# Nanobody variants against a Burkholderiaceae helix-turn-helix transcriptional regulator

Target sequence: MLLRKAFGLSVSSERKARNLTQAELAELANVHLSALSALERGLRPANMDTMETVSKALGVPLSILFRRAEDLLETNPSR

Starting nanobody, numbered sequentially along the chain: QVQLQESGGGLVQPGGSLRLSCAASGSISSFNAIGWYRQDPGKGRELVALIFNNGVIGYAGSVKGRFTISRDNAKNTVYLEMSSLKPEDTAVYYCNARSIDSSGGKGRFWGQGTQVTVSS

Predicted structure:
Amino acid sequence: MLLRKAFGLSVSSERKARNLTQAELAELANVHLSALSALERGLRPANMDTMETVSKALGVPLSILFRRAEDLLETNPSR
Amino acid sequence: QVQLQESGGGLVQPGGSLRLSCAASGSISSFNAIGWYRQDPGKGRELVALIFNNGVIGYAGSVKGRFTISRDNAKNTVYLEMSSLKPEDTAVYYCNARSIDSSGGKGRFWGQGTQVTVSS
């Protein structure tokens, strides 16, 4: 699993835990829905500004989102 | 069953202010989040503001800096203080509450709406 995929899964999990749709999180983070969808799916690299605004909209420190992503990598390593 | 009742809507001139209230029939501290949506005729409901049970607040970009959401848990009431109102803010404003039960089941509850009209 690539890091960007694991980060996208961490964001998606935290969004769902808050009962938010992608459209709602995109609005709260002031990003386009397509950009948030791509971020959550790990389709391409996200820039640090986008990661920061999503982190703030979720109320979860970026360090915690990355910690959770790294935990996913440990249980689903690249082959 | 949760009941949400909005009040405080009305007609106001551009640049004016209004305070909306949402009274809940049950404890608002039991919701994952509570807040406000708005809807123009013929369009979908647009998120305006949410306050989460952990105190995190989110605003739509179009209202940030002009609107303030707050809650009073003792009164089971959520407020939306709107200032610097624009004709674009004209809509029906809905209170919305969200829950996630211990089994991960998700719920959303809606009020009946209150009309806000910003017109000269």
């Amino acid at each position: 699993m690539l890091l960007r995929k694991a980060f996208g899964l961490s964001v998606s999990s935290e969004r769902k835990a808050r009962n938010l749709t992608q459209a709602e999180l995109a609005e709260l983070a002031n990003v386009h829905l397509s950009a948030l969808s791509a971020l959550e799916r790990g389709l391409r690299p996200a820039n640090m500004d986008t990661m920061e605004t999503v982190s703030k909209a979720l109320g979860v420190p970026l360090s915690i989102l990355f910690r959770r992503a790294e935990d996913l990598l440990e249980t689903n390593p690249s082959r | 069953q949760v009941q949400l009742q909005e009040s405080g809507g009305g007609l106001v001139q551009p640049g004016g202010s209004l305070r909306l209230s949402c009274a809940a029939s049950g404890s608002i501290s039991s919701f994952n989040a509570i807040g406000w949506y708005r809807q123009d005729p013929g369009k979908g409901r647009e998120l305006v503001a949410l306050i989460f049970n952990n105190g995190v607040i989110g605003y739509a970009g179009s209202v940030k800096g002009r609107f303030t959401i707050s809650r009073d848990n003792a009164k089971n009431t959520v407020y939306l203080e709107m200032s610097s109102l624009k004709p674009e803010d004209t809509a029906v404003y809905y209170c919305n509450a969200r829950s996630i039960d211990s089994s991960g089941g998700k719920g959303r509850f809606w009020g009946q709406g209150t009309q806000v009209t910003v017109s000269s």

All structures and effects on binding here are predictions from a computer model, not measurements.

## Around target Arg18 and Asn19

What does R98S do to the starting design?

It ranks worse. The binder's Arg98, in CDR3, hydrogen-bonds to the backbone of target Asn19, rests against that residue and forms a salt bridge with target Glu24. Serine is short and uncharged, so it cannot keep the bridge, though the model cannot place this variant reliably enough to show what remains.

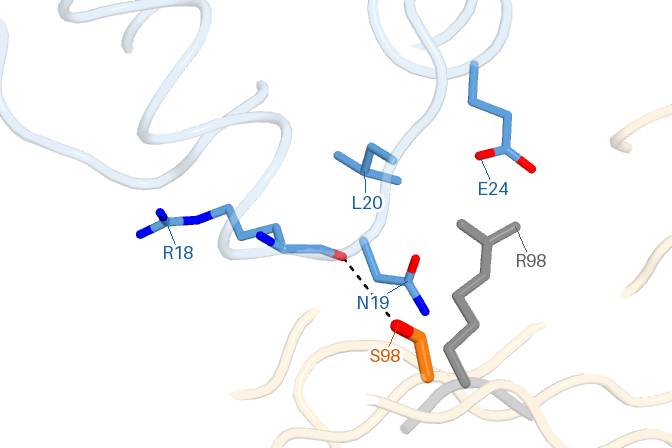
R98S beside target Arg18, Asn19, Leu20 and Glu24, with the old side chain gray, the new one orange and the target's residues blue. Only one of the repeated predictions is pictured each time, with dashes for its possible hydrogen bonds; the text goes by what most predictions agree on, which may be fewer bonds.

How does R98S fare alongside V56S and Y59K?

This variant also ranks worse, with an uncertain pose. In CDR2, the binder's Val56 lies against target Gly59, and its Tyr59 grazes target Glu27 and Leu28. Both become more polar, but their effects cannot be separated from that of R98S.

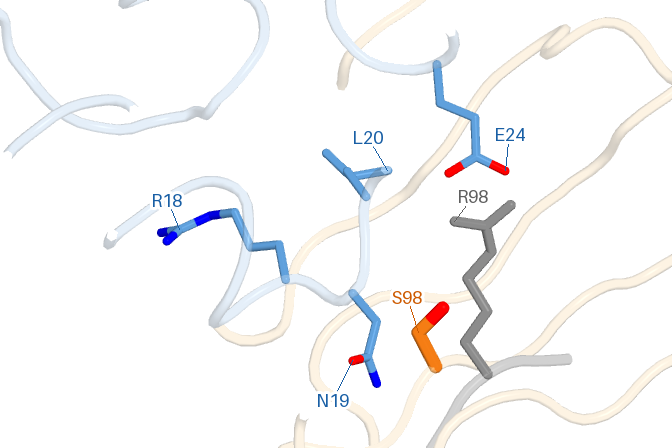
R98S with target Arg18, Asn19, Leu20 and Glu24.

What about F52Y, S99R and R108I together?

The ranking worsens, and no dependable pose emerges. The binder's Phe52 sits against target Arg18 and Leu20, while its Ser99 backbone and Arg108 hydrogen-bond to target Asn19. Isoleucine cannot reproduce Arg108's salt bridge to target Glu24, one possible cost among several.

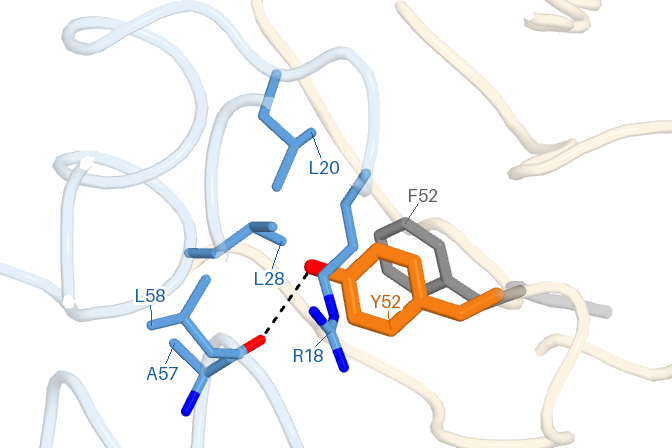
F52Y with target Arg18, Leu20, Leu28, Ala57 and Leu58.

How does the combination N32D, S99G and I100A compare?

It ranks worse than the start. The binder's Asn32, in CDR1, leans on target Arg18, and its Ile100 covers target Ala17, Arg18 and Asn19. Alanine offers less surface and glycine may loosen CDR3, but the variant's contacts are unresolved.

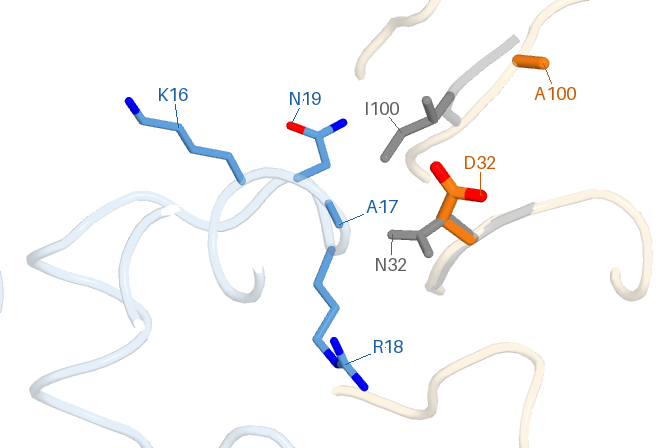
I100A and N32D, laid onto the earlier pose, with target Lys16, Ala17, Arg18 and Asn19.

What happens with F52D alone?

The variant ranks worse and has no reliable placement. Aspartate might seem a good partner for target Arg18, but the binder's Phe52 also touches target Leu20. A small charged group probably serves that hydrophobic surface poorly.

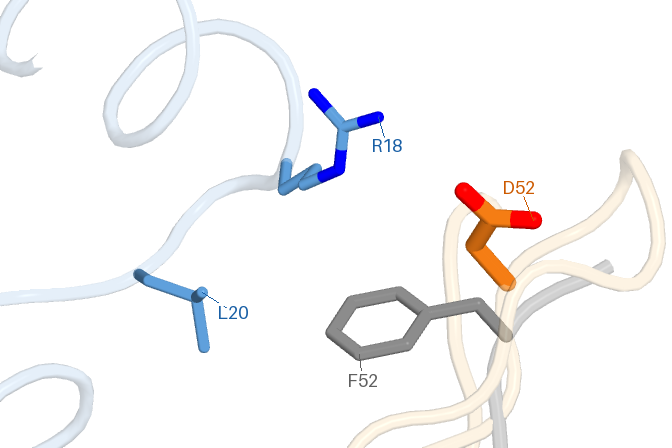
F52D with target Arg18 and Leu20.

And R108Y alone?

Again the ranking is worse, with the pose in doubt. The binder's Arg108 reaches both the backbone of target Asn19 and the carboxylate of target Glu24. Tyrosine can donate a hydrogen bond but has no positive charge, which probably matters here.

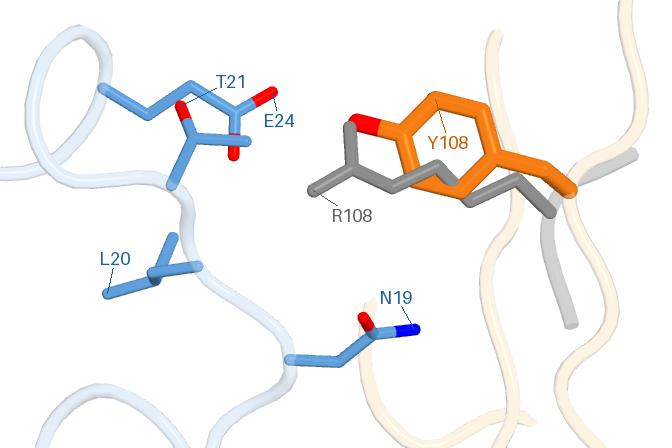
R108Y with target Asn19, Leu20, Thr21 and Glu24.

## CDR2 and the target's Leu20 and Leu28

What is the effect of G58Y?

It ranks worse, so the start remains the running best. The binder's Gly58 only brushes target Leu28. A large ring may crowd this spot or disturb CDR2, though there is no trustworthy pose to confirm either.

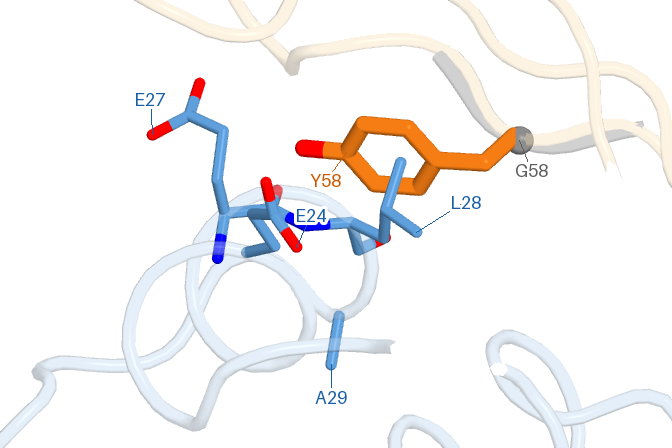
G58Y, laid onto the earlier pose, with target Glu24, Glu27, Leu28 and Ala29.

How do L50I, R98S and I100V fare together?

This variant ranks better and becomes the running best, carrying all three swaps forward. The binder's Leu50 only skims target Leu20 and Leu28, whereas Ile50 settles against Leu28. The binder's Ser98 hydrogen-bonds to target Asn19 without the old salt bridge, and Val100 narrows its contact to Asn19. Since R98S alone ranks worse, its effect may depend on its neighbors or be outweighed by them.

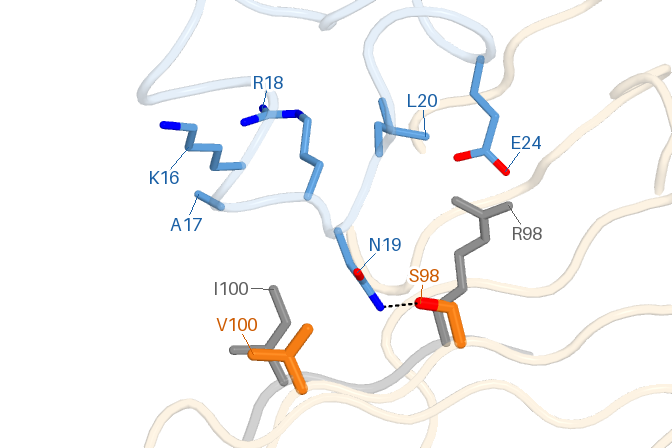
I100V and R98S with target Lys16, Ala17, Arg18, Asn19, Leu20 and Glu24.

What follows from adding I50V, Y59F and G107S?

The result ranks far worse, without a clear pose. Valine shortens the binder side chain that meets target Leu28, which may cost packing. The binder's Tyr59 and Gly107 touch the target only lightly, but changing them could affect loop shape.

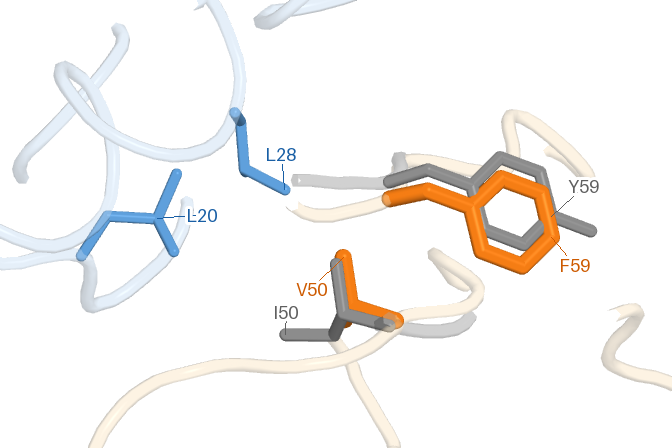
I50V and Y59F with target Leu20 and Leu28.

What does I57V do?

The ranking is essentially unchanged, and the swap is not kept. Neither isoleucine nor valine at this CDR2 position makes a consistent contact with the target.

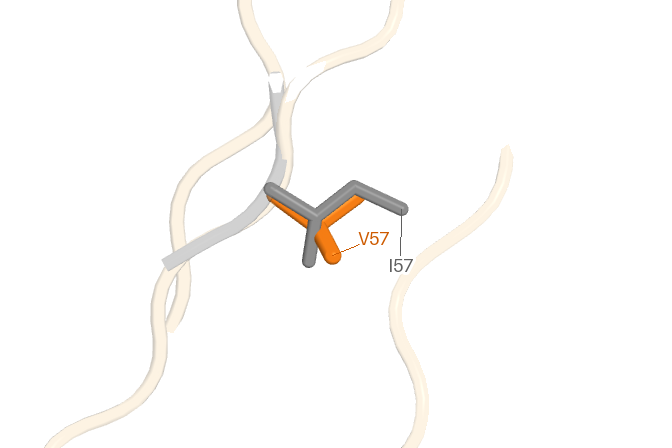
I57V, with no target residue close enough to be drawn.

How does F52D fare in this background?

It ranks far worse than the running best and cannot be placed with confidence. The binder's Phe52 still rests on target Arg18 and Leu20, so losing nonpolar surface is again the likely problem.

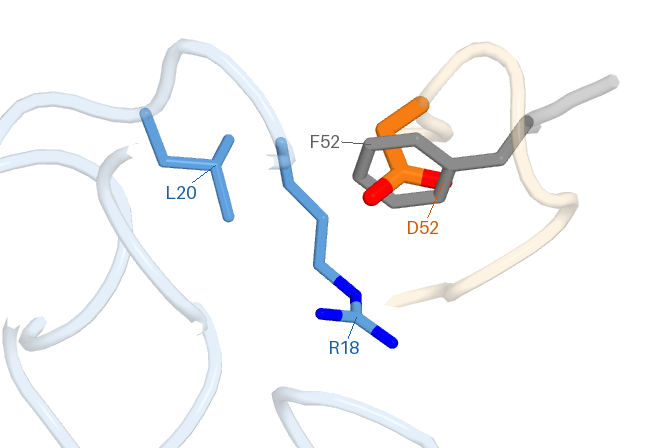
F52D beside target Arg18 and Leu20.

What about I50D, V100L and R108Y?

Together they rank far worse, leaving the pose uncertain. The variant puts a charge where the binder meets target Leu28, enlarges the side chain against target Asn19 and removes the arginine paired with target Glu24. Any of these could contribute.

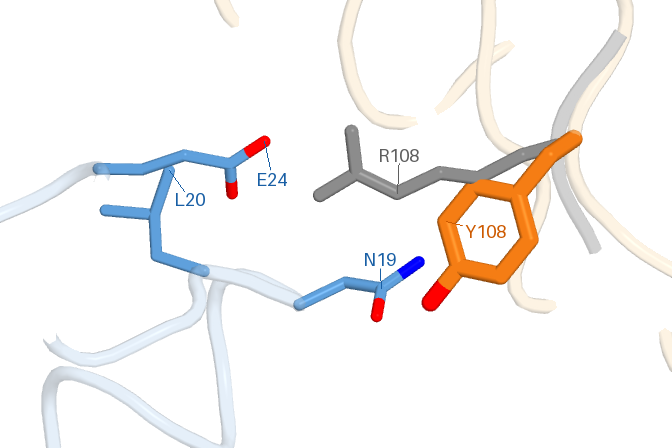
R108Y, laid onto the earlier pose, with target Asn19, Leu20 and Glu24.

What does F52L bring?

It ranks far better and is carried forward in the running best. Where the binder's Phe52 meets target Arg18 and Leu20, Leu52 meets Leu20 and Leu28, and the pose shifts. The binder's Ile50 gains target Glu24, its Val56 gains target Leu28, and its Leu47 moves from target Leu28 to Glu27. Lost are the binder Ala60 contact with target Glu27 and the Ser98 hydrogen bond to target Asn19. A smaller, still hydrophobic side chain seems to let CDR2 nestle against the target's leucines.

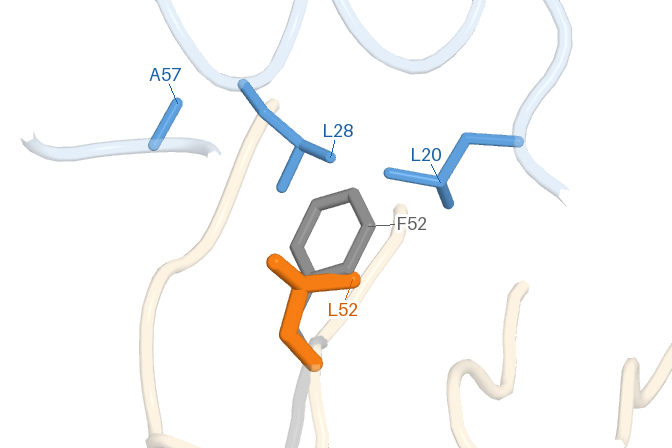
F52L, with the old binder laid onto the new pose, beside target Leu20, Leu28 and Ala57.

How do I50L, L52I and V100A compare?

They rank far worse, and the model finds no firm pose. The binder's Ile50 and Leu52 share target Leu28, and exchanging them alters branching while keeping hydrophobicity. Shape may therefore matter, but alanine also trims the binder's Val100, which now lies against target Arg18 and Asn19.

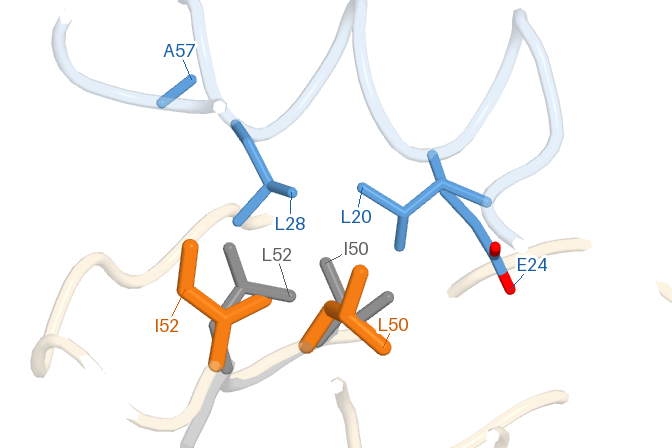
I50L and L52I with target Leu20, Glu24, Leu28 and Ala57.

## The loops facing target Arg18

What comes of N32V, N54Y and V100I?

The variant ranks worse. The binder's Val32 still touches target Arg18 but cannot make Asn32's hydrogen bond to its backbone. The binder's Tyr54 has no lasting contact, where Asn54 grazes target Lys56, Ala57 and Gly59, and its Ile100 trades target Arg18 for Ala17 while keeping Asn19. The pose shifts too, with the binder's Leu52 leaving target Leu28 for Arg18 and its Ile50 losing target Glu24, partly undoing the arrangement seen with F52L.

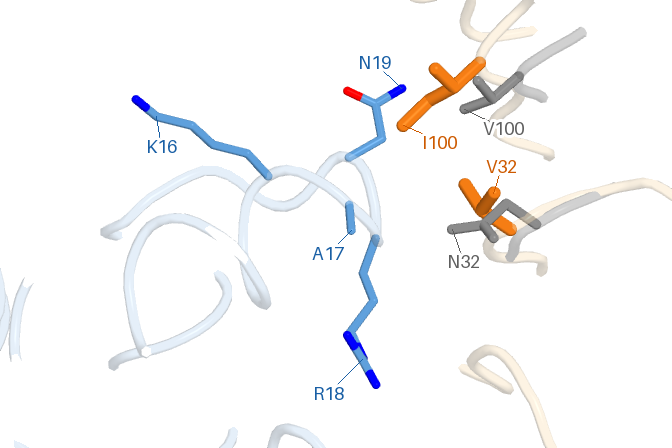
V100I and N32V, with the old binder laid onto the new pose, beside target Lys16, Ala17, Arg18 and Asn19.

And V100I by itself?

It ranks far worse, with no reliable pose. The binder's Val100 fits against target Arg18 and Asn19, and the extra carbon may suit this arrangement poorly. The contacts do not explain why the drop is milder when N32V and N54Y accompany it.

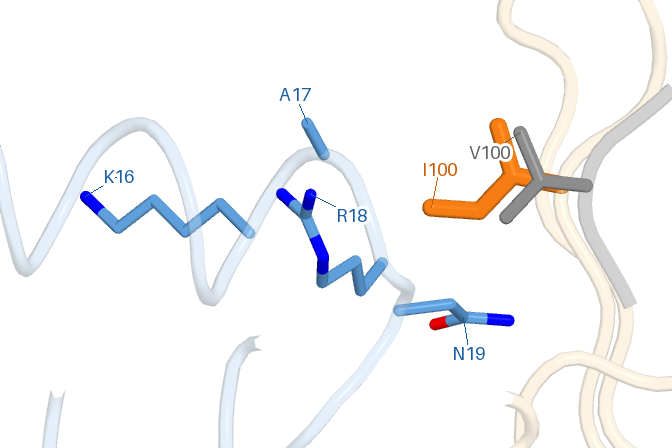
V100I, laid onto the earlier pose, with target Lys16, Ala17, Arg18 and Asn19.

How does N32F fare?

The ranking is far worse. The binder's Phe32 keeps contact with target Arg18 and reaches target Leu20 and Leu58, but loses the hydrogen bond to the Arg18 backbone. As with valine, nonpolar contact apparently fails to replace that bond.

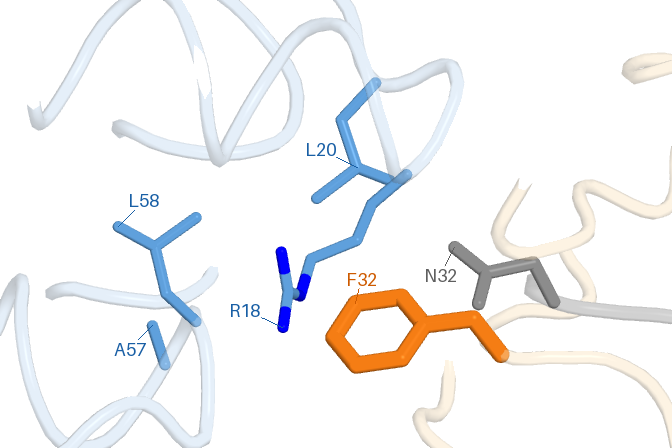
N32F with target Arg18, Leu20, Ala57 and Leu58.

## The edge of CDR2

What does I57V do with Leu52 in place?

It ranks better and is kept. Both isoleucine and valine at this binder position only graze target Leu28, so the contacts do not account for the gain. The same swap is neutral before F52L, suggesting that its effect depends on the pose.

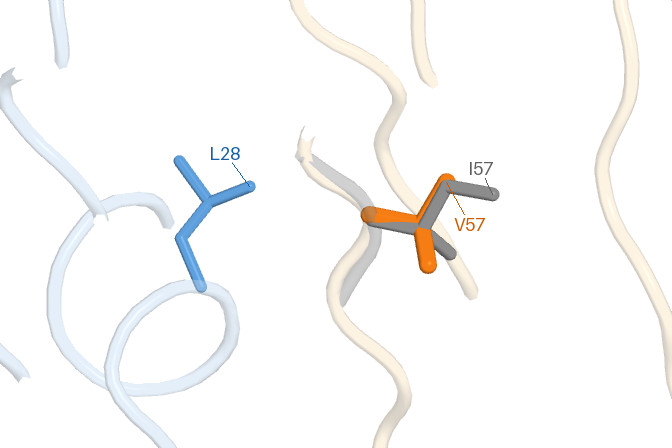
I57V with target Leu28.

## The whole interface

The best design overall carries L50I, F52L, I57V, R98S and I100V. It ranks far better than the start, and its predicted interface is moderately confident.

Final sequence: QVQLQESGGGLVQPGGSLRLSCAASGSISSFNAIGWYRQDPGKGRELVAIILNNGVVGYAGSVKGRFTISRDNAKNTVYLEMSSLKPEDTAVYYCNASSVDSSGGKGRFWGQGTQVTVSS

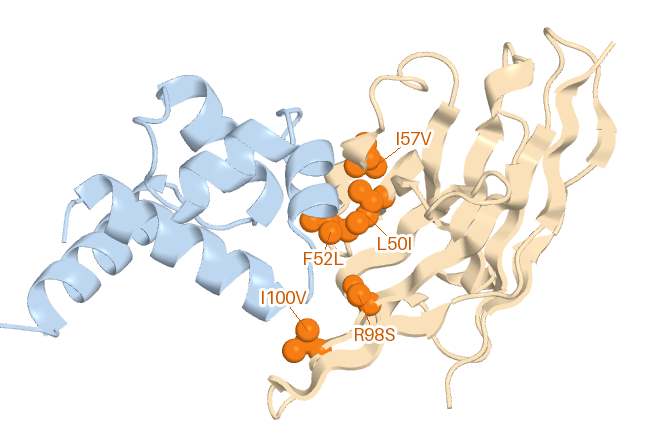
The final complex, with the target pale blue, the binder pale orange and side chains that differ from the start shown as orange spheres.

The predictions favor medium-sized aliphatic side chains over the target's Leu20 and Leu28, supplied by the binder's Ile50 and Leu52. Leucine at 52 has the clearest individual support.

They also favor a CDR3 that surrounds target Asn19. In the final model, the binder's Ser98 and Arg108 hydrogen-bond to its backbone, Ser99 and Gly107 bond to it through their own backbones, and a compact Val100 and Lys106 rest against it. Target Glu24 pairs with the binder's positive Arg108 and hydrogen-bonds to framework Tyr37, while the backbone of target Arg18 suits a small polar partner, the binder's Asn32.

On the binder, the predictions disfavor aspartate at 52, tyrosine at 58 or 108, phenylalanine at 32 and, once Leu52 is present, isoleucine at 100.